The starting design was a 72-residue minibinder, with a short leading loop and two helices, set against a tRNA nuclease CdiA C-terminal domain-containing protein from Tsukamurella. All structures and outcomes described here were computed rather than measured, and real binding may differ.

Target sequence, possibly a single domain of the protein: MFHVHALQELRRRLLISGRVDERVGKPLDRRERTVVDTLVAEGRNVTVLARARTGDSTPDIAVDGRAAEIKSSTRGNARAFAFRVGEVWDRQGTGLVFVNADESAIDHADLVGAMQALVAHGDAAYIRVIGRRADIELGRWP

Starting binder sequence: SNFPASFSREQLRAVLRRQLKEFRSVKREVLGHLAELRASGSPEAEELIREFEALLAQAERLIAERKRELAA

In silico complex, binder last:
């Protein structure tokens, strides 16, 4: 039933009716909210996850059942930001990351180049950079 | 539109471009399935062809809608 299964999946992909589940999740700041609202508007199902209180970084959200991080670029340089993106998530090499670049002071080309390098080196599997002037997808969403 | 009120115009346009990209991807996959089904010659393929053709029409409507919103 290859064609029947594909038909059902393709129908679902044309439905733009994403939702968000925040009942047990951490409070989102404004920049994180923008990312979540964007994904929901695109028809993704987003769950805001409970935050670890101390120590280890934990995923911020689950998007269609897959854990992902949200990172906001504001000040600093591309290298420092790339370190933050790759630092904690890197331990398994499967990181899925959404970057809010709306208010980024980092040169756009430098930011995108740094994110490309993370994906190329296997430090993240997927990075999407969402900003006022760009929406760029790097790597492959599983 | 179902977009949140906090969206900037650039964020809205970025979302529309993402939706357009996804719908075009669906259209390409639908066309691939149609090509295979039409080549099969099987009587059973007839109903599936109709269903994929309906899905193609839906994808094309969604693509046209997003293009119009981007042009505005």
């Amino acid at each position: 039933m290859f064609h029947v299964h594909a038909l059902q999946e393709l129908r679902r992909r044309l439905l733009i009716s994403g939702r968000v589940d925040e009942r047990v999740g951490k409070p989102l700041d404004r920049r994180e909210r923008t990312v979540v609202d964007t994904l929901v508007a695109e028809g993704r199902n987003v769950t805001v996850l409970a935050r670890a209180r101390t120590g280890d970084s934990t995923p911020d959200i689950a998007v269609d059942g897959r854990a992902a991080e949200i990172k906001s670029s504001t000040r600093g340089n591309a290298r420092a930001f790339a370190f933050r993106v790759g630092e904690v998530w890197d331990r398994q090499g499967t990181g899925l990351v959404f970057v809010n670049a709306d208010e980024s002071a980092i040169d756009h080309a430098d930011l995108v180049g740094a994110m490309q390098a993370l994906v190329a080196h296997g430090d993240a599997a997927y990075i999407r950079v969402i900003g006022r002037r760009a929406d760029i997808e790097l790597g492959r969403w599983p | 539109s179902n977009f949140p009120a906090s969206f900037s115009r650039e964020q809205l346009r970025a979302v529309l471009r993402r939706q357009l990209k996804e719908f075009r991807s669906v259209k390409r996959e639908v066309l691939g399935h149609l090509a295979e089904l039409r080549a099969s010659g099987s009587p059973e393929a007839e109903e599936l062809i109709r269903e994929f053709e309906a899905l193609l029409a839906q994808a094309e409507r969604l693509i046209a809608e997003r293009k119009r919103e981007l042009a505005a």

Both binder helices lay along the target's N-terminal helix, where binder Phe23, Val26, Phe52 and Leu55 covered a hydrophobic strip of target Leu7, Leu10 and Leu14. Alongside, binder Glu22 and Glu29 formed salt bridges with target Arg13, and binder Glu51 with target Arg11. At one end of the interface, binder His33 hydrogen-bonded to target His3. At the other, the binder's loop rested on target Asp37, Thr38 and Ala41, and binder Arg18 paired with target Glu137.

## Trial 1: Glu51

Changing glutamate 51 to glutamine, in the binder's second helix, left computed binding about the same. The salt bridge to target Arg11 became a hydrogen bond, and packing against target Leu7 persisted, so a neutral polar partner seemed adequate. The starting design remained the current lead.

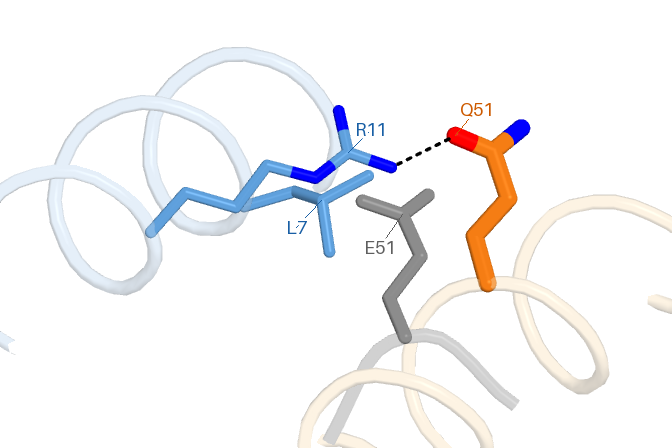
Glutamate 51 to glutamine beside target Leu7 and Arg11, with the old side chain gray, the new one orange and target residues blue. Here and below, any dashes link polar atoms that lie close in one sampled model; the text follows the consensus of the predictions, so the two can differ.

## Trial 2: Glu10

The substitution of glutamate 10 to aspartate, in the first helix, made no appreciable difference to the score. The glutamate had only grazed target Arg132 and the shorter aspartate found no lasting partner, so there was probably little to lose. It was not adopted.

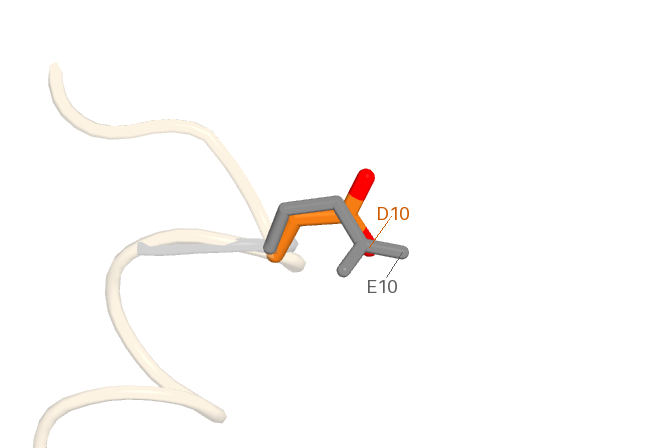
Glutamate 10 to aspartate, with the old binder laid onto the new pose and no target residue close enough to draw.

## Trial 3: Gln11 and Phe23

Glutamine 11 to serine and phenylalanine 23 to valine, both in the first helix, gave a comparable predicted binder and were not kept. Valine held target Leu14 but no longer reached Ile16. The binder shifted, moving the faint contacts of position 11 to another patch and loosening its loop from target Asp37, Thr38 and Ala41, at no evident cost.

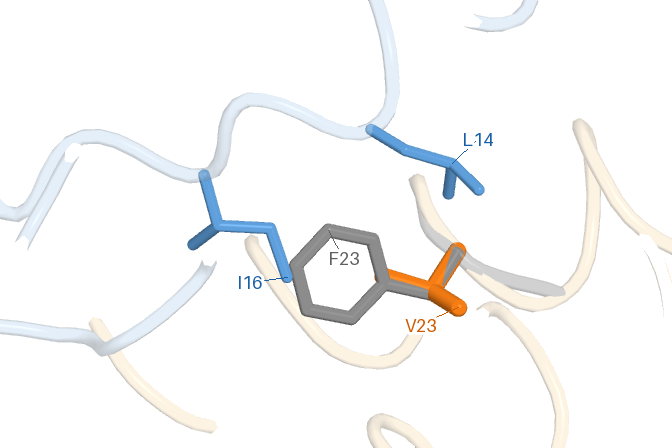
Phenylalanine 23 to valine near target Leu14 and Ile16, with the old binder laid onto the new pose.

## Trial 4: Glu22 and Phe23

With glutamate 22 to arginine and phenylalanine 23 to leucine, the modelled interaction was about as strong as before, and the current lead stood. Arginine gave up the salt bridge to target Arg13 but hydrogen-bonded to the target backbone at Arg13, Leu15, Ile16 and Glu42, perhaps an even exchange. Leucine retained target Ile16 and lost Leu14.

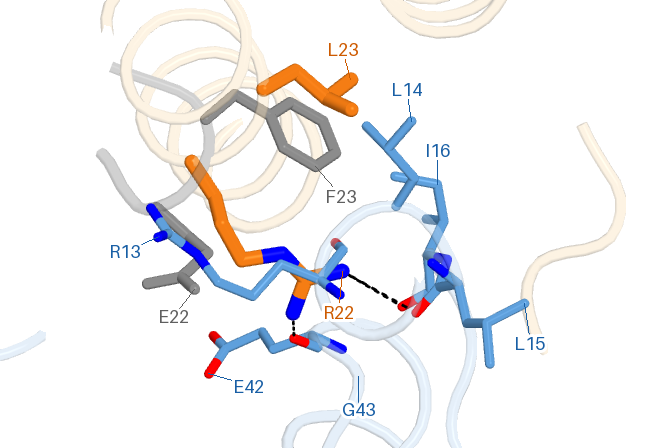
Glutamate 22 to arginine and phenylalanine 23 to leucine, with target Arg13 through Ile16, Glu42 and Gly43.

## Trial 5: Phe7

In the binder's loop, phenylalanine 7 to methionine was neutral by the score and was not carried forward. Methionine only brushed target Asp37, Thr38 and Ala41, where the ring had packed. A new hydrogen bond from binder Ser6 to target Asp37, and contact between binder Val15 and target Ala41, may have compensated.

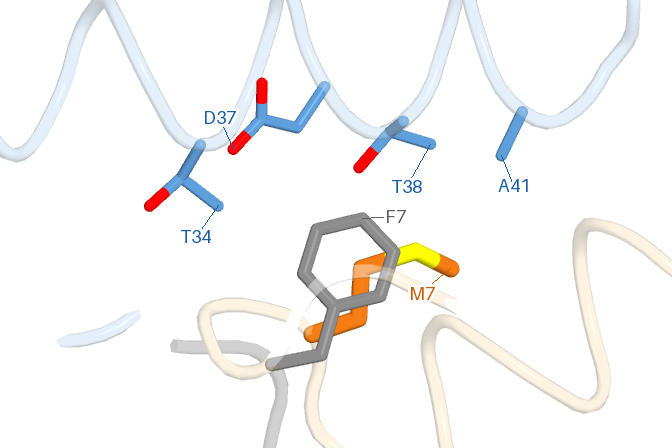
Phenylalanine 7 to methionine beside target Thr34, Asp37, Thr38 and Ala41.

## Trial 6: Ala59

Alanine 59 to serine, in the second helix, hardly altered computed binding, and the current lead stayed. Serine was apparently small enough to sit against target Leu14 as alanine had, although binder Phe7 lost contact with target Asp37.

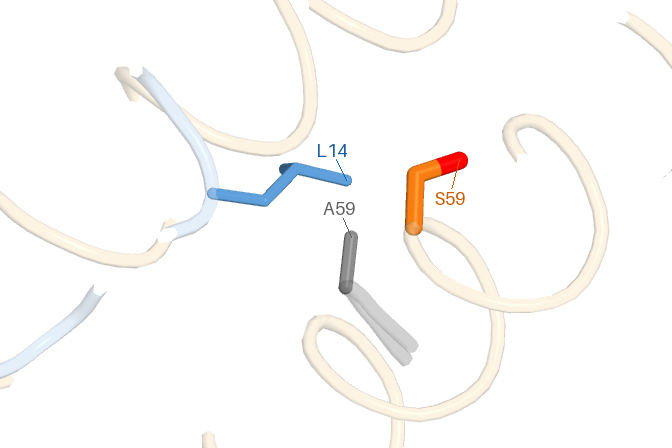
Alanine 59 to serine next to target Leu14.

## Trial 7: Val26

Valine 26 to phenylalanine, in the first helix, produced a poorer predicted binder and was discarded. Valine had nestled among target Leu10, Arg13 and Leu14, whereas the variant could not be placed reliably. The ring was probably too large for this site.

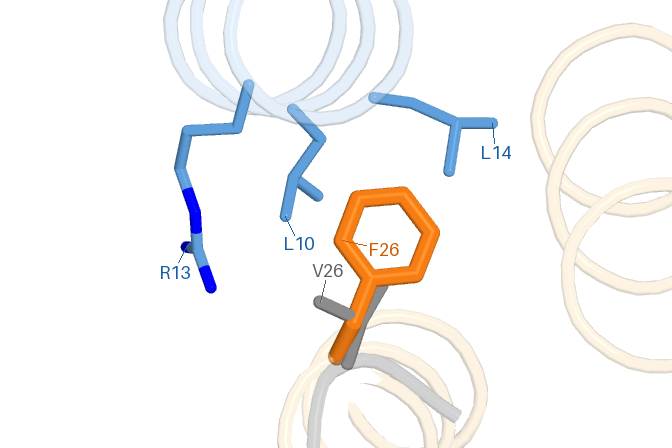
Valine 26 to phenylalanine with target Leu10, Arg13 and Leu14.

## Trial 8: Phe23

Phenylalanine 23 to glycine was predicted to diminish binding and was dropped. It removed the side chain covering target Leu14 and Ile16, and the binder's position became uncertain. Since valine and leucine had been tolerated in paired substitutions, the likely cause was loss of all hydrophobic cover here, or glycine's tendency to destabilize helices.

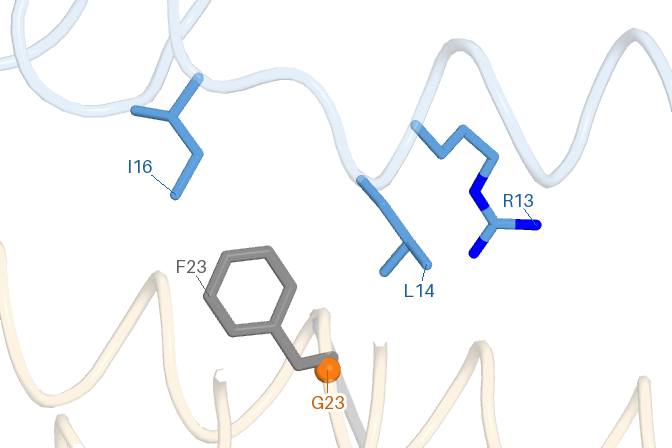
Phenylalanine 23 to glycine near target Arg13, Leu14 and Ile16, with the variant laid onto the earlier pose.

## Trial 9: Ser1 and Gln19

When serine 1 to methionine was combined with glutamine 19 to arginine, computed binding went up, and the variant became the current lead. In the first helix, glutamine had touched target Ile16 and bonded to the backbone of target Ala41. Arginine instead hydrogen-bonded to the target backbone at Leu15, Ile16 and Glu42, an arrangement suited to its long reach and multiple donors. Methionine met target Ser17, where serine had lacked a partner, while binder Phe23 lost target Ile16. Neither substitution was tested alone, so the credit could not be divided.

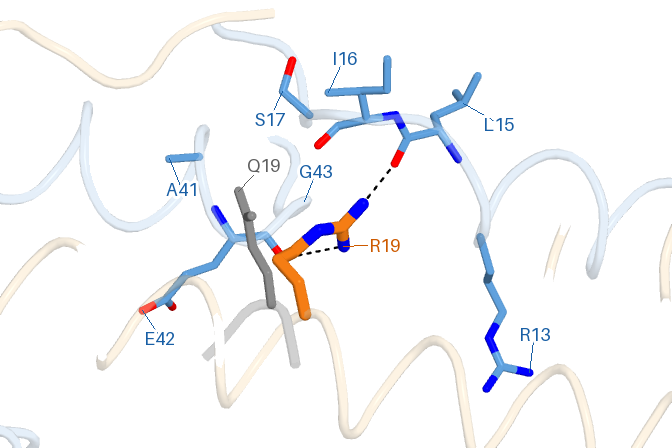
Glutamine 19 to arginine among target residues including Leu15, Ile16, Ala41 and Glu42.

## Trial 10: Asn2 and Gly32

Asparagine 2 to isoleucine, in the loop, and glycine 32 to arginine, in the first helix, together were superior by the score and entered the current lead. Neither position engaged the target steadily before or after, so contacts did not explain the gain. Replacing a glycine may have stabilized the helix.

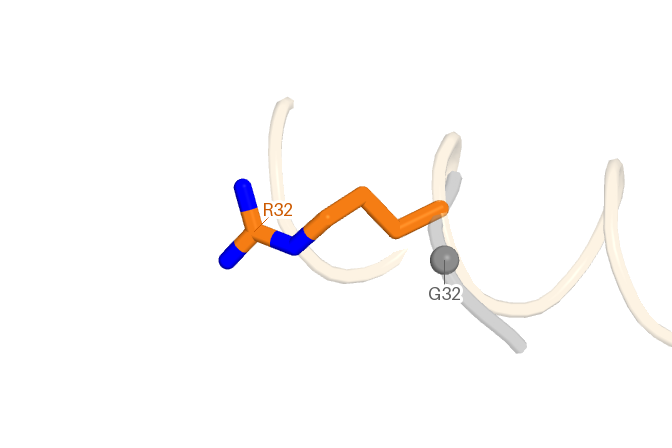
Glycine 32 to arginine, with no target residue near enough to show.

## Trial 11: His33 and Ala59

Histidine 33 to asparagine with alanine 59 to glutamate made the modelled interaction far weaker, and both were rejected. Histidine had bonded to target His3 and packed against target Phe2 and Ala6, while alanine had touched target Leu14. No dependable pose emerged for the variant. Lost histidine contacts, a charge pressed against leucine, or both could have been responsible.

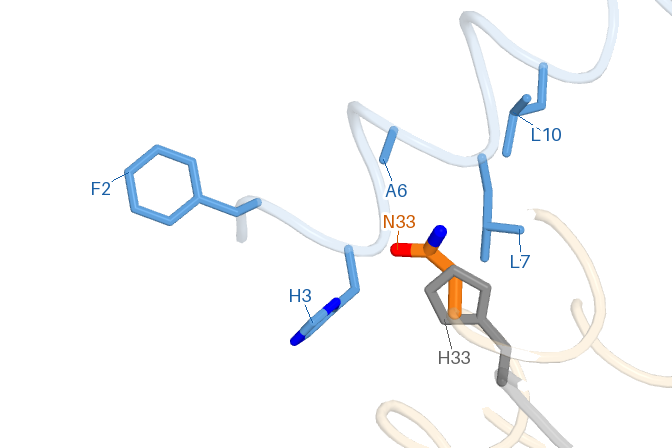
Histidine 33 to asparagine with target Phe2, His3, Ala6, Leu7 and Leu10.

## Trial 12: Leu12

Leucine 12 to isoleucine, in the first helix, was predicted to boost binding and joined the current lead. Neither side chain made lasting contact with the target, suggesting an indirect effect on how the binder sat. Binder Ser6 gained a backbone hydrogen bond to target Arg132, binder Gln11 met target Gly131, and binder Leu55 reached target Leu7. Binder Arg18 also stopped packing against the like-charged target Arg128.

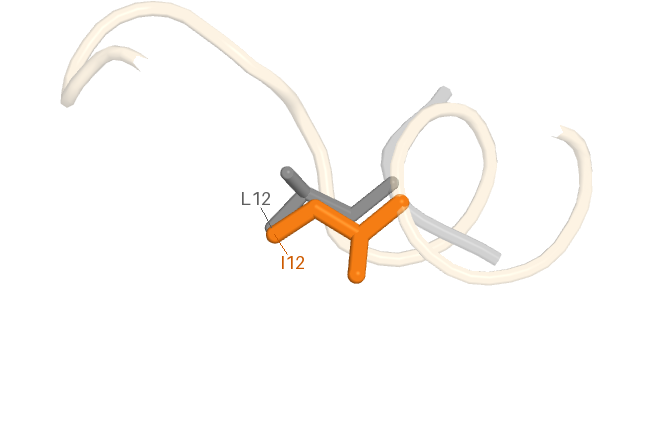
Leucine 12 to isoleucine, with no target residue within drawing distance.

## Trial 13: Pro4 and Arg18

Proline 4 to lysine and arginine 18 to valine yielded a much poorer predicted binder, which was set aside. Arginine had formed salt bridges with target Glu42, Asp135 and Glu137, none of which valine engaged. Proline's packing on target Asp37 also disappeared, and in the shifted pose lysine only skimmed target Glu137. Leaving the acidic cluster unpaired was a plausible cause, though not separable from the loop change.

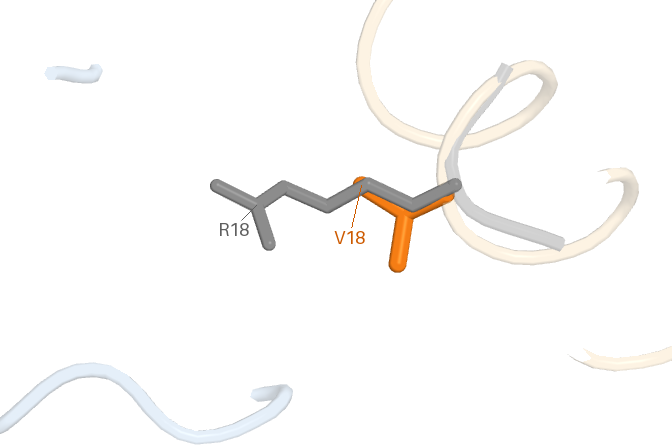
Arginine 18 to valine, with the old binder laid onto the new pose and no target residue close enough to draw.

## Trial 14: Phe7

With phenylalanine 7 to glutamine, computed binding went down sharply, and the current lead was retained. The ring had lain on target Asp37 and Thr38, whereas glutamine lay against target Arg132, and binder Met1 and Pro4 lost their holds. Given the earlier tolerance of methionine, the loop seemed to need a nonpolar anchor here.

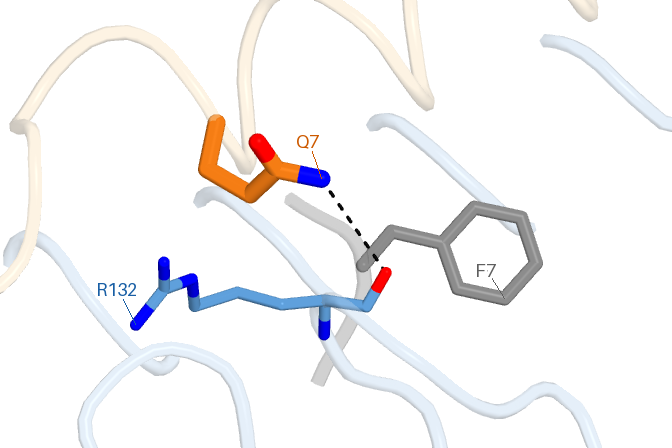
Phenylalanine 7 to glutamine near target Arg132, with the old binder laid onto the new pose.

## Trial 15: Phe7 and Glu51

Phenylalanine 7 to tyrosine with glutamate 51 to glutamine was far inferior by the score and was not kept. Tyrosine hydrogen-bonded to target Thr38 but no longer packed on Asp37, and binder Ser6 lost its bond to target Arg132. Glutamine kept target Leu7 but lost Arg11. Its neutrality in the starting design pointed toward the tyrosine hydroxyl as the problem, without proving it.

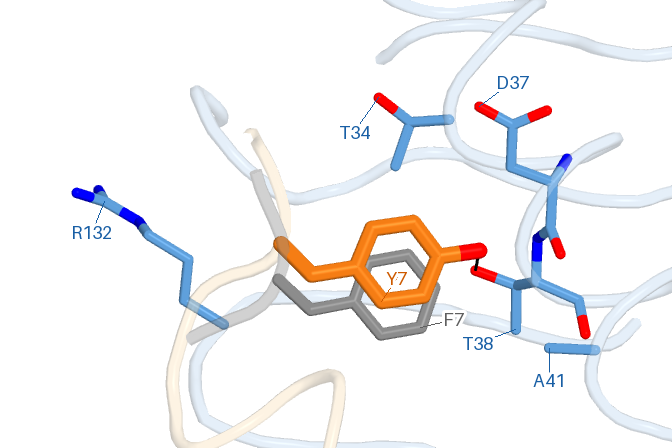
Phenylalanine 7 to tyrosine with target Thr34, Asp37, Thr38, Ala41 and Arg132.

## Trial 16: Val26 and Gln58

Valine 26 to tyrosine and glutamine 58 to valine, one in each helix, were predicted to diminish binding greatly and were discarded. Tyrosine still contacted target Leu10, Arg13 and Leu14, while position 58 moved from target Leu14 to Leu15 and the binder's loop lost contacts. As with phenylalanine, bulk at position 26 may have disturbed the fit, although the second substitution could have contributed.

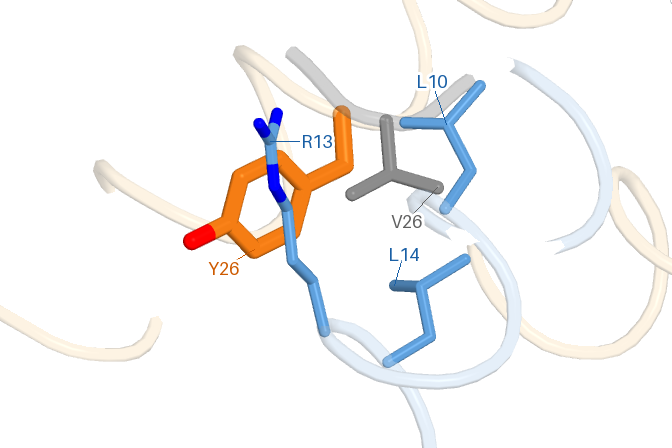
Valine 26 to tyrosine against target Leu10, Arg13 and Leu14.

## Trial 17: Glu22

After glutamate 22 to tyrosine, the modelled interaction became much weaker, and the current lead stood. Tyrosine exchanged the salt bridge to target Arg13 for a bond to its backbone and packed on target Arg13 and Ile16, while binder Met1 lost target Ile16 and Ala41. Because the arginine variant had earlier shed this bridge without penalty, displacement of Met1 by the ring may have mattered as well.

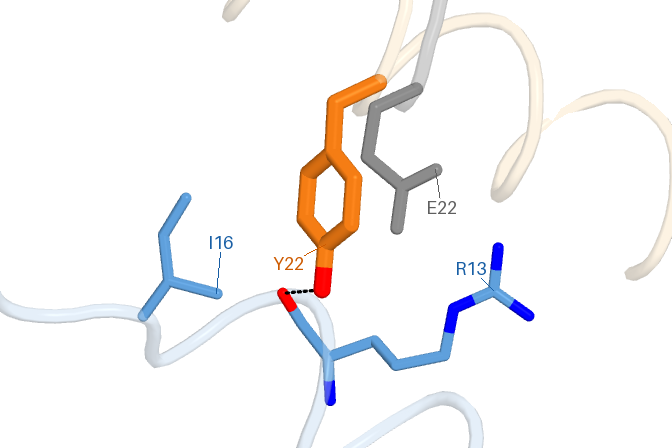
Glutamate 22 to tyrosine beside target Arg13 and Ile16.

## Trial 18: Phe7 and Glu22

Pairing phenylalanine 7 to glutamine with glutamate 22 to aspartate gave a far poorer predicted binder, which was rejected. Glutamine left target Asp37 and Thr38 and scarcely reached Arg132, while the shorter aspartate lost the bridge to target Arg13. The glutamine alone had already caused a large drop, so the cost of aspartate remained unknown.

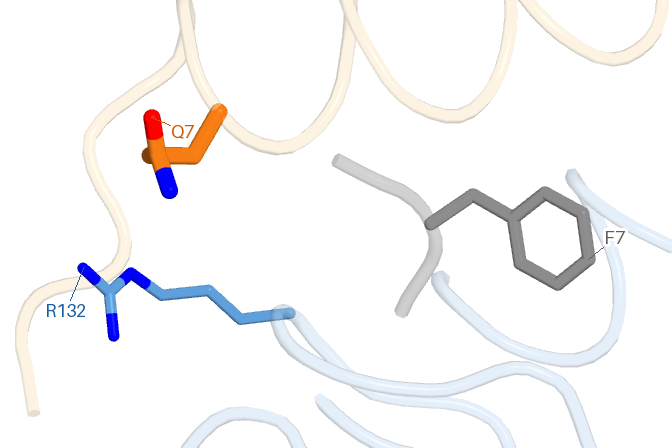
Phenylalanine 7 to glutamine by target Arg132, with the old binder superimposed on the new pose.

## Trial 19: Arg19 and Glu51

Arginine 19 to asparagine with glutamate 51 to serine sent computed binding steeply down, and neither was adopted. Asparagine lost the hydrogen bonds to the target backbone at Leu15, Ile16 and Glu42. Serine still touched target Leu7 but did not pair with Arg11. Both replacements were probably too short for the former polar partners, though their separate effects were unresolved.

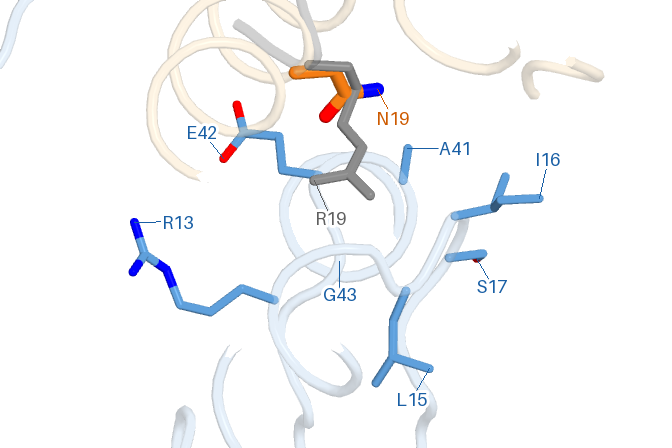
Arginine 19 to asparagine among target residues including Leu15, Ile16, Ala41 and Glu42.

## The final design and the target's preferences

The best design came from trial 12 and was a far better predicted binder than the start. It carried serine 1 to methionine, asparagine 2 to isoleucine, leucine 12 to isoleucine, glutamine 19 to arginine and glycine 32 to arginine.

Final binder sequence: MIFPASFSREQIRAVLRRRLKEFRSVKREVLRHLAELRASGSPEAEELIREFEALLAQAERLIAERKRELAA

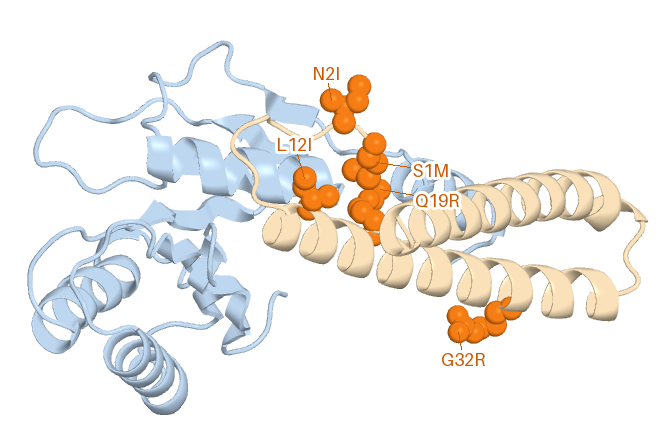
The final complex, with the target pale blue, the binder pale orange and side chains that differ from the start as orange spheres.

The predictions favored hydrophobic cover for target Leu7, Leu10 and Leu14, supplied by a compact residue at binder position 26, a nonpolar one at 23 and a small one at 59, together with the untested Phe52 and Leu55. They also favored a nonpolar loop anchor at binder position 7. Around this core, the best binder placed Arg18 at the target's acidic cluster, Arg19 against target backbone, His33 at target His3, and glutamates 22, 29 and 51 opposite target Arg13 and Arg11, although Glu29 was never varied and the evidence for positions 18, 19 and 33 came from paired substitutions. Away from the interface, binder Ile12 helped, as did Ile2 and Arg32 together.

The changes to avoid in the binder, by these predictions, were aromatic rings at 22 or 26, glycine at 23 and glutamine at 7. Less certainly, they included tyrosine at 7, a charge at 59, and shorter side chains in place of Arg18, Arg19 or His33.